Researcher: The target is a DUF1292 domain-containing protein from Eubacteriales.

Target sequence: MEESLIVLMLKNKESGFLEKELQTLSVKENDEYILNIFAVEDSGNTEIHIKLTTDNDVEDWEYSAIYDYYDTDVFKSEVICVKEDYDNYNPVWELVVPFSDSKEENEKMINKITQLHKSELQSVLQAIKDKENEYKDE

Starting minibinder: GTKILLFLFGDIPKEDVEDYLDDVVYYAEEVFGFEIEGVEAKPPVPRNGDPDRVVVPVIVELLPR

Backbone model:
Amino acid sequence: MEESLIVLMLKNKESGFLEKELQTLSVKENDEYILNIFAVEDSGNTEIHIKLTTDNDVEDWEYSAIYDYYDTDVFKSEVICVKEDYDNYNPVWELVVPFSDSKEENEKMINKITQLHKSELQSVLQAIKDKENEYKDE
Amino acid sequence: GTKILLFLFGDIPKEDVEDYLDDVVYYAEEVFGFEIEGVEAKPPVPRNGDPDRVVVPVIVELLPR
């Protein structure tokens, strides 16, 4: 089973610069879906921001189809919020979750989120296989 | 094999992309003292709402510390 260690940095919300290392988190699988991950501190609360994407480049017609079919409710109450991030070549969803001082809790949350994302993305890719004609003009 | 990953995200004027990619290694090494195994920069994409800027996700693989 593959494992990646992810360096979780604190990012200054105003400047956009990384300020310091907070934790190193083990991700057992599915790190290929992670486009970006960092923490921000706002009003005494620290939150982890995670951008999840596709594991391969998508075709032009797939871009809109994937967003249309992707059900963000798969995350339920696991995340503070989810939004689509259109500033990328592939579809991207930005998730926000609470930061915990417990490294193990953060690792569990990230591994759970990446697995939920993988499962939903696979379902979406299967569901859109016959939709090319509906989307290729857009 | 265990990879150690650092995620960077450029939000820069589109004419600065090559300079940014050259500077990523320097930034990670000089500011944080990381030793770099490799760098993967994703294709630049126009920033939503500002066509003169791009976003550039960068994944940096680090050597053990």

Modeller: All structures and outcomes here are computed, with each effect inferred by comparing predicted interfaces rather than measured.

Researcher: What happens on changing the binder's phenylalanine 32 to isoleucine and valine 55 to histidine?

Modeller: Little change is expected. In the binder's helix, Phe32 rests against the target's Met9, Leu18 and Glu19, while the shorter Ile32 reaches only Met9. On the third strand, His55 only grazes the target's Asp87, which Val55 packs against. These losses seem tolerable, but the starting design stays.

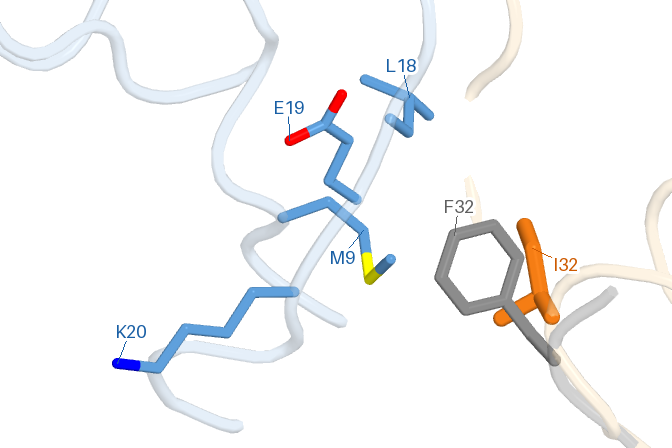
Phenylalanine 32 to isoleucine near Met9, Leu18 and Glu19, with the old side chain gray, the new one orange and target residues blue. Dashes in these pictures mark polar contacts in a single prediction; only those that persist from model to model count as bonds in the text.

Researcher: And phenylalanine 32 to proline, arginine 47 to lysine and asparagine 48 to serine?

Modeller: These are expected to hurt badly, leaving no reliable pose. Originally, loop residue Arg47 brushes the target's Asp87, and Asn48 hydrogen-bonds to it through the backbone. Proline may disrupt the helix, though its effect is not isolated.

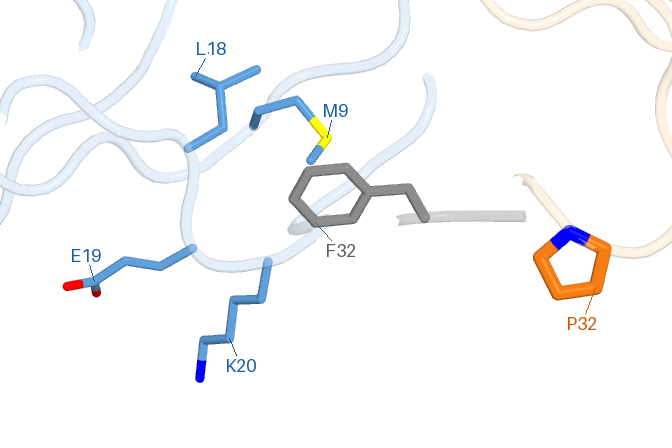
Phenylalanine 32 to proline, overlaid on the earlier pose near the target's Met9, Leu18 and Glu19.

Researcher: What about leucine 6 to tyrosine, phenylalanine 32 to glutamate and valine 55 to alanine?

Modeller: The combination is expected to hurt greatly, and the binder's placement becomes uncertain. Leu6, on the first strand, normally packs against the target's Val7 and Met9. A bulkier ring there and a charge at 32 could both disturb this greasy patch.

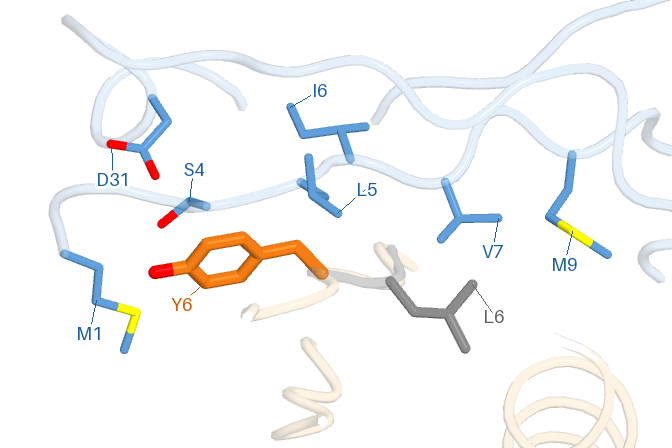
Leucine 6 to tyrosine, with the target's Leu5, Val7 and Met9.

Researcher: Arginine 47 to proline?

Modeller: It should make little difference and is not kept. Either residue only skims the target's Asp87, so this loop position has little to lose in the current pose.

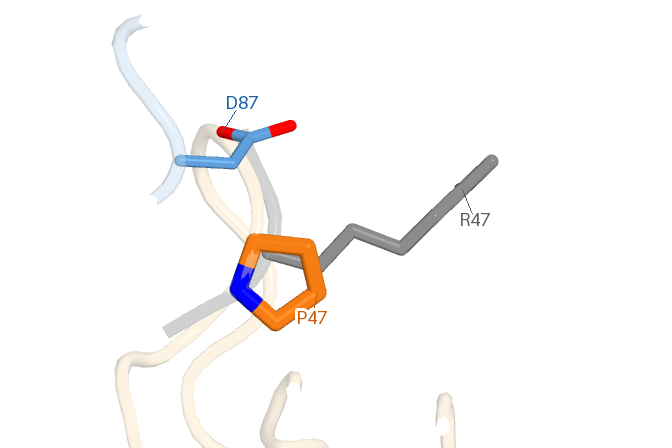
Arginine 47 to proline beside the target's Asp87.

Researcher: How about lysine 3 to leucine with valine 55 to leucine?

Modeller: That pair is expected to hurt. Leu3 retains the first strand's backbone pairing with the target's Leu5, and Leu55 still meets Asp87. Elsewhere, binder Phe9 leaves the target's Lys51, and binder Arg65 loses its hydrogen bond to Thr24. The local contacts do not explain the decline.

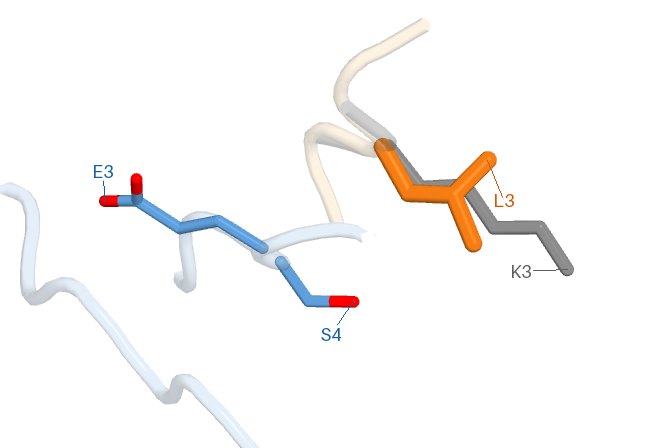
Lysine 3 to leucine near the target's Glu3 and Ser4.

Researcher: Phenylalanine 7 to glutamate?

Modeller: This substitution alone is expected to hurt severely, with no dependable pose remaining. From the first strand, Phe7 nestles among the target's Ile6, Ile34, Leu35, Asn36 and Ile37. Burying a carboxylate in that mostly nonpolar site is probably costly.

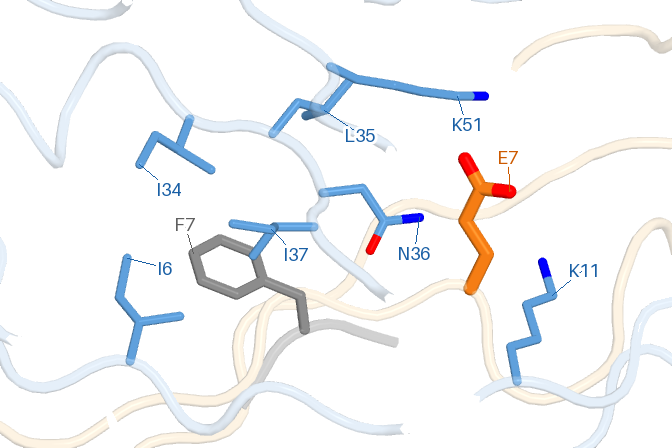
Phenylalanine 7 to glutamate, overlaid on the earlier pose near the target's Ile6 and Ile34 to Ile37.

Researcher: What of phenylalanine 34 to isoleucine, arginine 47 to isoleucine and arginine 65 to lysine?

Modeller: They are expected to hurt a great deal, and the complex is no longer predicted with confidence. Loop residue Phe34 originally covers the target's Met9, while terminal Arg65 forms a salt bridge with Glu21 and a hydrogen bond with Thr24. Shorter replacements may not reach as well. Position 47, which tolerates proline, seems a less likely cause.

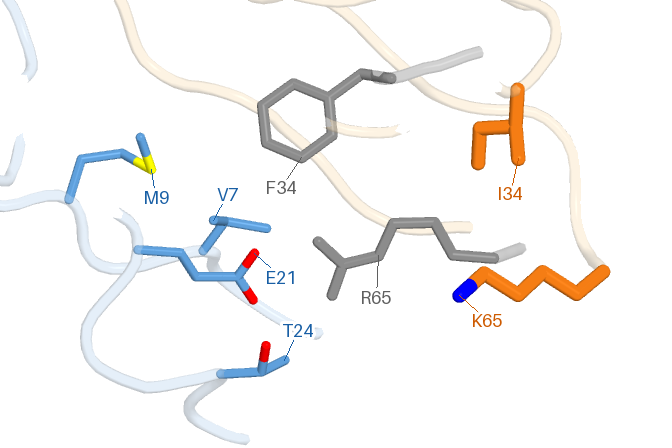
Arginine 65 to lysine and phenylalanine 34 to isoleucine, overlaid on the earlier pose near the target's Met9, Glu21 and Thr24.

Researcher: Phenylalanine 32 to tryptophan, together with arginine 65 to glutamine?

Modeller: The variant is expected to hurt heavily and yields no trustworthy pose. Tryptophan may crowd the target's Met9 and Leu18, and neutral glutamine cannot form a salt bridge with Glu21. Either could matter.

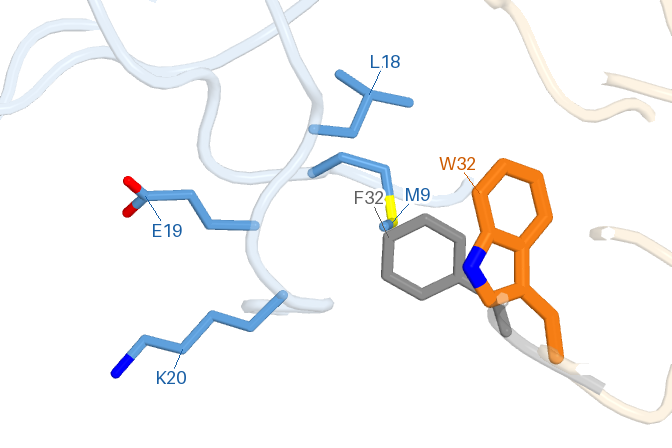
Phenylalanine 32 to tryptophan, overlaid on the earlier pose near the target's Met9, Leu18 and Glu19.

Researcher: And leucine 6 to glutamate, phenylalanine 32 to lysine and valine 45 to aspartate?

Modeller: Expect these to hurt sharply, with no convincing placement. Charges replace nonpolar groups facing the target's Val7, Met9 and Leu18. In the binder's loop, Val45 lies against the target's Asp87, Asn88 and Tyr89, where an aspartate could be repelled.

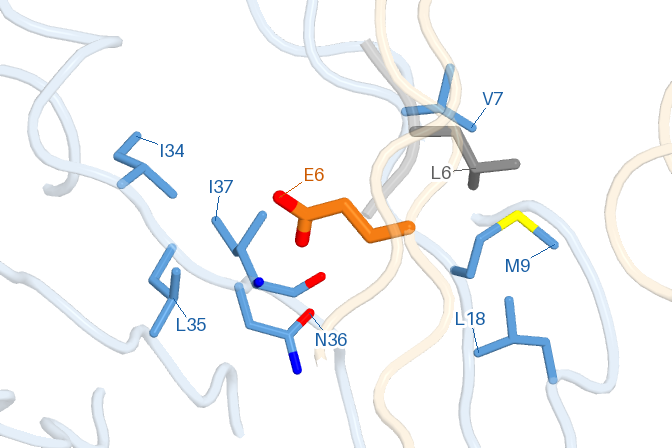
Leucine 6 to glutamate, overlaid on the earlier pose near the target's Val7 and Met9.

Researcher: What about leucine 8 to phenylalanine and asparagine 48 to serine?

Modeller: This pair is expected to help, and it becomes the best design so far. On the first strand, Leu8 hardly reaches the target's Leu18 and Asn36, whereas the larger Phe8 packs against Leu18. Ser48 keeps the backbone hydrogen bond to the target's Asp87 and adds one from its side chain. Binder Tyr27 also settles against the target's Phe17. Either substitution could be responsible.

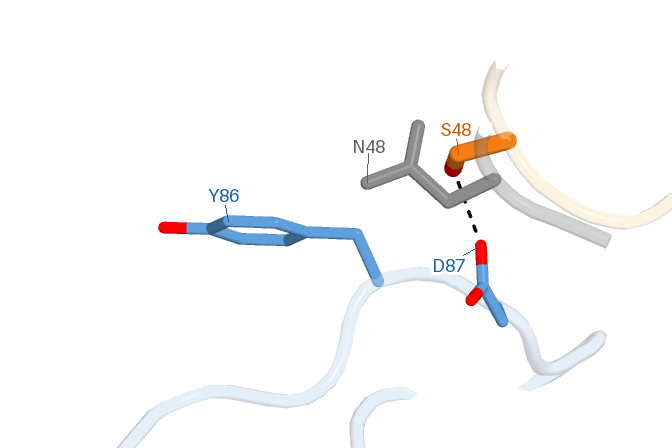
Asparagine 48 to serine beside the target's Tyr86 and Asp87.

Researcher: Lysine 3 to arginine, tyrosine 27 to arginine and phenylalanine 32 to leucine?

Modeller: Together they are expected to help, and all are carried forward. Arg3 preserves the strand pairing and gains a salt bridge with the target's Asp31. In the helix, Arg27 still lies against the target's Phe17, and Leu32 maintains the packing on Met9, Leu18 and Glu19. Binder Ser48 loses its added hydrogen bond. The salt bridge is a plausible but unproven source of the gain.

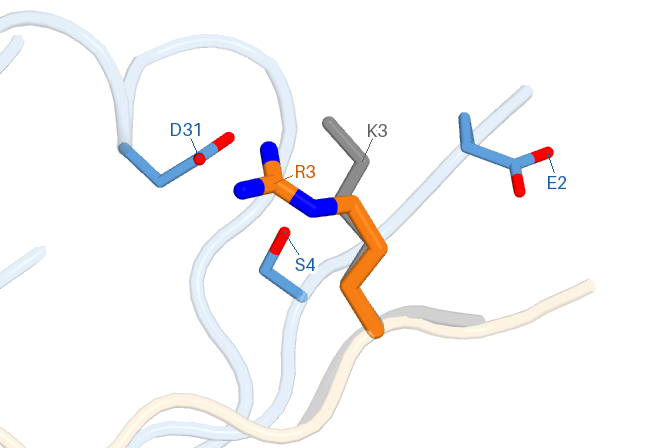
Lysine 3 to arginine near the target's Glu2, Ser4 and Asp31.

Researcher: How do threonine 2 to phenylalanine and valine 45 to aspartate fare?

Modeller: They are expected to hurt considerably, leaving the pose unresolved. Thr2, just before the first strand, touches the target's Leu5, and Val45 now rests on its Asn88 and Tyr89. Both variants containing Asp45 fare poorly, suggesting repulsion from this acidic surface, but neither isolates it.

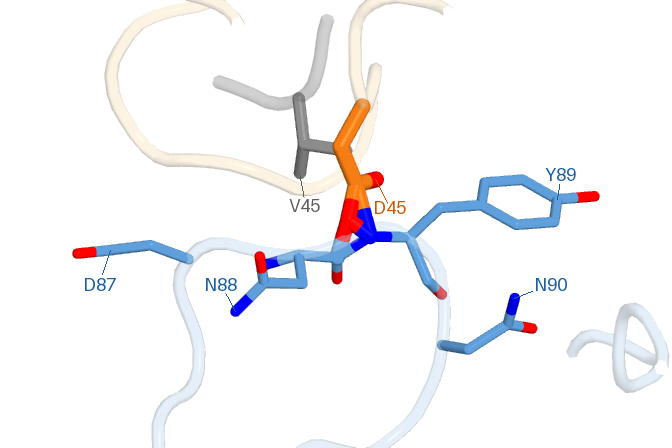
Valine 45 to aspartate near the target's Asp87, Asn88 and Tyr89.

Researcher: Arginine 3 to asparagine, leucine 32 to tyrosine and leucine 62 to methionine?

Modeller: This set is expected to hurt a lot. Asn3 trades the salt bridge with the target's Asp31 for a hydrogen bond to Glu2. Tyr32 bonds to the backbone of the target's Leu18 but leaves Glu19. Position 62, on the third strand, remains marginal to the target's Val7. Binder Phe34 also loses Met9, and Arg65 loses Thr24, so the new hydrogen bonds apparently fail to compensate.

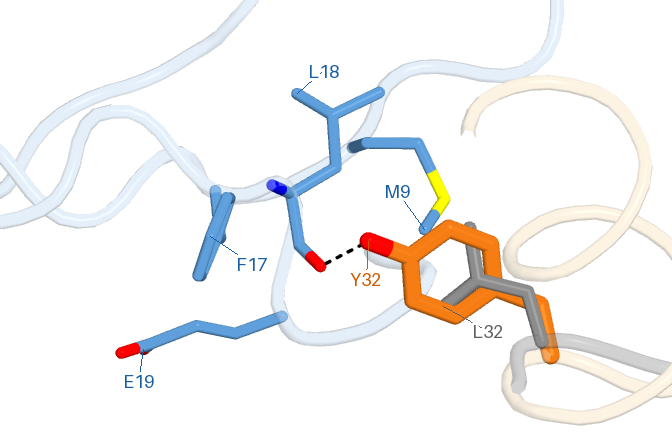
Leucine 32 to tyrosine among the target's Met9, Phe17, Leu18 and Glu19.

Researcher: Phenylalanine 34 to valine with proline 46 to leucine?

Modeller: A large setback: these are expected to hurt. Val34 no longer reaches the target's Met9, while loop position 46 still only brushes Asp87. Binder Arg27 loses the target's Phe17, and Leu32 loses Met9 and Leu18, despite new first-strand contacts with the target's Ser4. The ring at 34 may help seat the neighbouring helix.

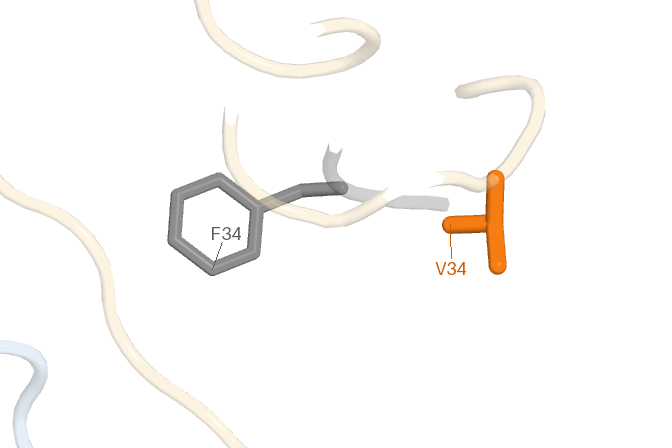
Phenylalanine 34 to valine, with the old binder overlaid on the new pose and no target residue close enough to draw.

Researcher: What does proline 44 to arginine do?

Modeller: It is expected to help, and joins the best design so far. Pro44 has no consistent partner, but Arg44 forms a salt bridge with the target's Asp57 and packs against Tyr89. The loop's contacts shift: binder Pro46 meets the target's Asp87 and Asn88, and Arg47 bonds to the backbone of Val58. Binder Val45 gives up Asn88 and Tyr89, and Phe9 leaves Lys51. A long, positive side chain seems well matched to this acidic, aromatic patch.

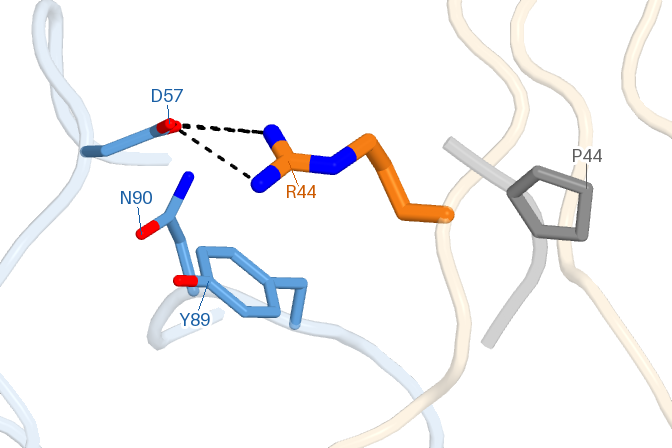
Proline 44 to arginine near the target's Asp57, Tyr89 and Asn90.

Researcher: And proline 46 to arginine?

Modeller: No real change is expected, so Pro46 stays. Arg46 gains a salt bridge with the target's Asp87 but loses the packing on Asn88, perhaps an even trade.

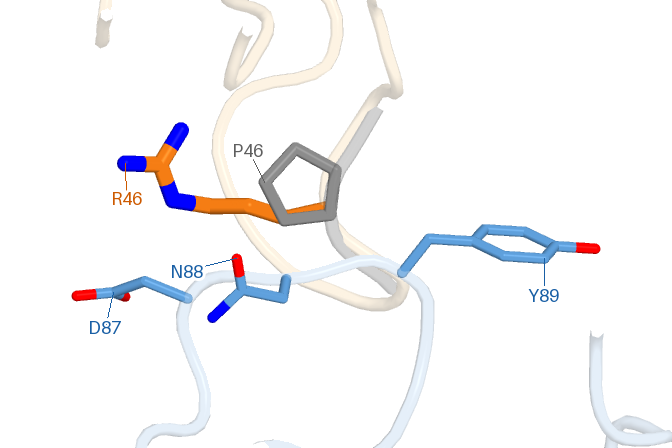
Proline 46 to arginine beside the target's Asp87, Asn88 and Tyr89.

Researcher: Threonine 2 to valine?

Modeller: The effect should be neutral, and Thr2 remains. These similarly shaped side chains both touch the target's Leu5, so the hydroxyl appears unimportant.

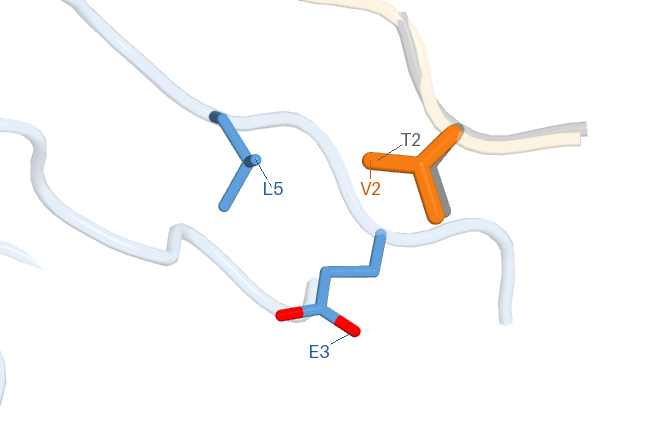
Threonine 2 to valine near the target's Glu3 and Leu5.

Researcher: Phenylalanine 7 to tryptophan with leucine 32 to isoleucine?

Modeller: The pair is expected to hurt. Trp7 keeps the same neighbours and adds a hydrogen bond to the backbone of the target's Ile34. However, Ile32 loses the target's Leu18 and Glu19, and binder Arg65 loses Thr24. Ile32 is tolerated in an earlier variant, so tryptophan's bulk may contribute, though the background differs.

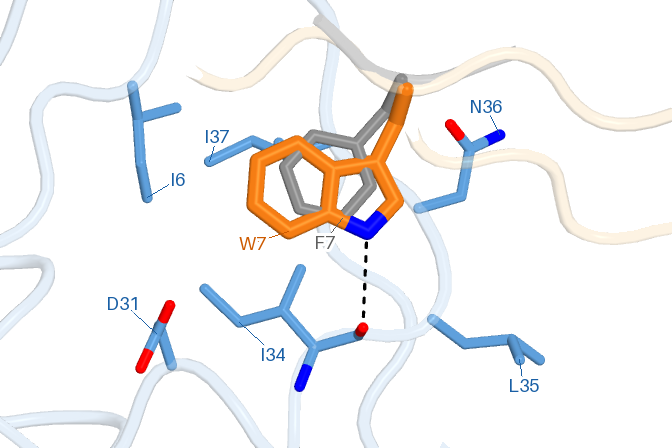
Phenylalanine 7 to tryptophan among the target's Ile6 and Ile34 to Ile37.

Researcher: Phenylalanine 9 to alanine?

Modeller: Essentially no change is expected, and it is not adopted. On the first strand, Phe9 packs against the target's Leu35 and Asn36, while Ala9 scarcely reaches Asn36. That packing appears dispensable.

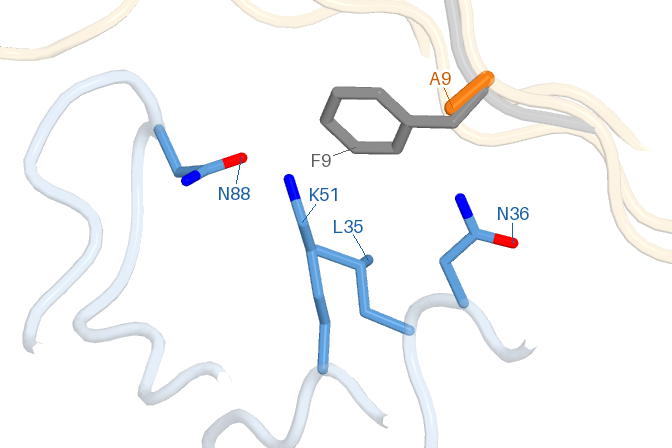
Phenylalanine 9 to alanine near the target's Leu35, Asn36 and Lys51.

Researcher: Which design is best overall?

Modeller: The one carrying Arg3, Phe8, Arg27, Leu32, Arg44 and Ser48. Its interface is confidently modelled and predicted to be far better than the starting one.

Final sequence: GTRILLFFFGDIPKEDVEDYLDDVVYRAEEVLGFEIEGVEAKPRVPRSGDPDRVVVPVIVELLPR

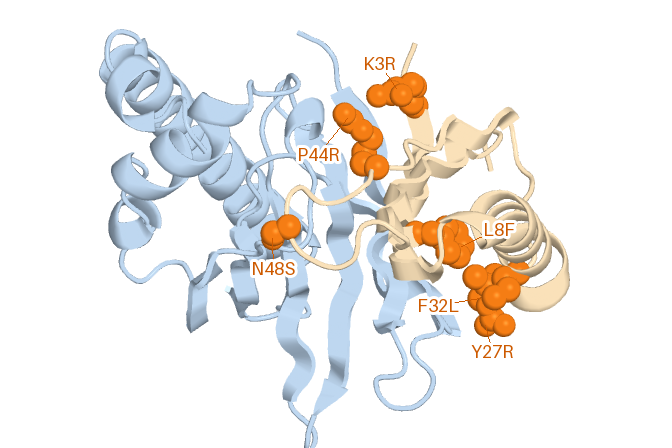
The final complex, with the target pale blue, the binder pale orange and side chains that differ from the start as orange spheres.

Researcher: What does this target want from a binder?

Modeller: The predictions favor a first strand whose backbone, at binder positions 3 and 5, pairs with the target's Leu5 and Val7. Around it they favor nonpolar packing: Phe7 against the target's Ile6 and Ile34 to Ile37, with binder Leu6, Phe8, Leu32 and Phe34 covering the patch formed by Val7, Met9 and Leu18.

At the acidic edges they favor arginine. Binder Arg44 pairs with the target's Asp57, and Arg65 with Glu21. Binder Arg47, initially peripheral, ends up pairing with the target's Asp60 and packing against Tyr63 and Tyr89. Arg3 is less certain, since its salt bridge is absent from the final model. Binder positions 2, 9 and 46 tolerate some change.

The clearest thing to avoid is an acidic residue at binder position 7. Evidence from combined substitutions also argues against charge at 6 or 32, proline or rings larger than phenylalanine at 32, smaller side chains at 34, aspartate at 45 and replacing Arg65.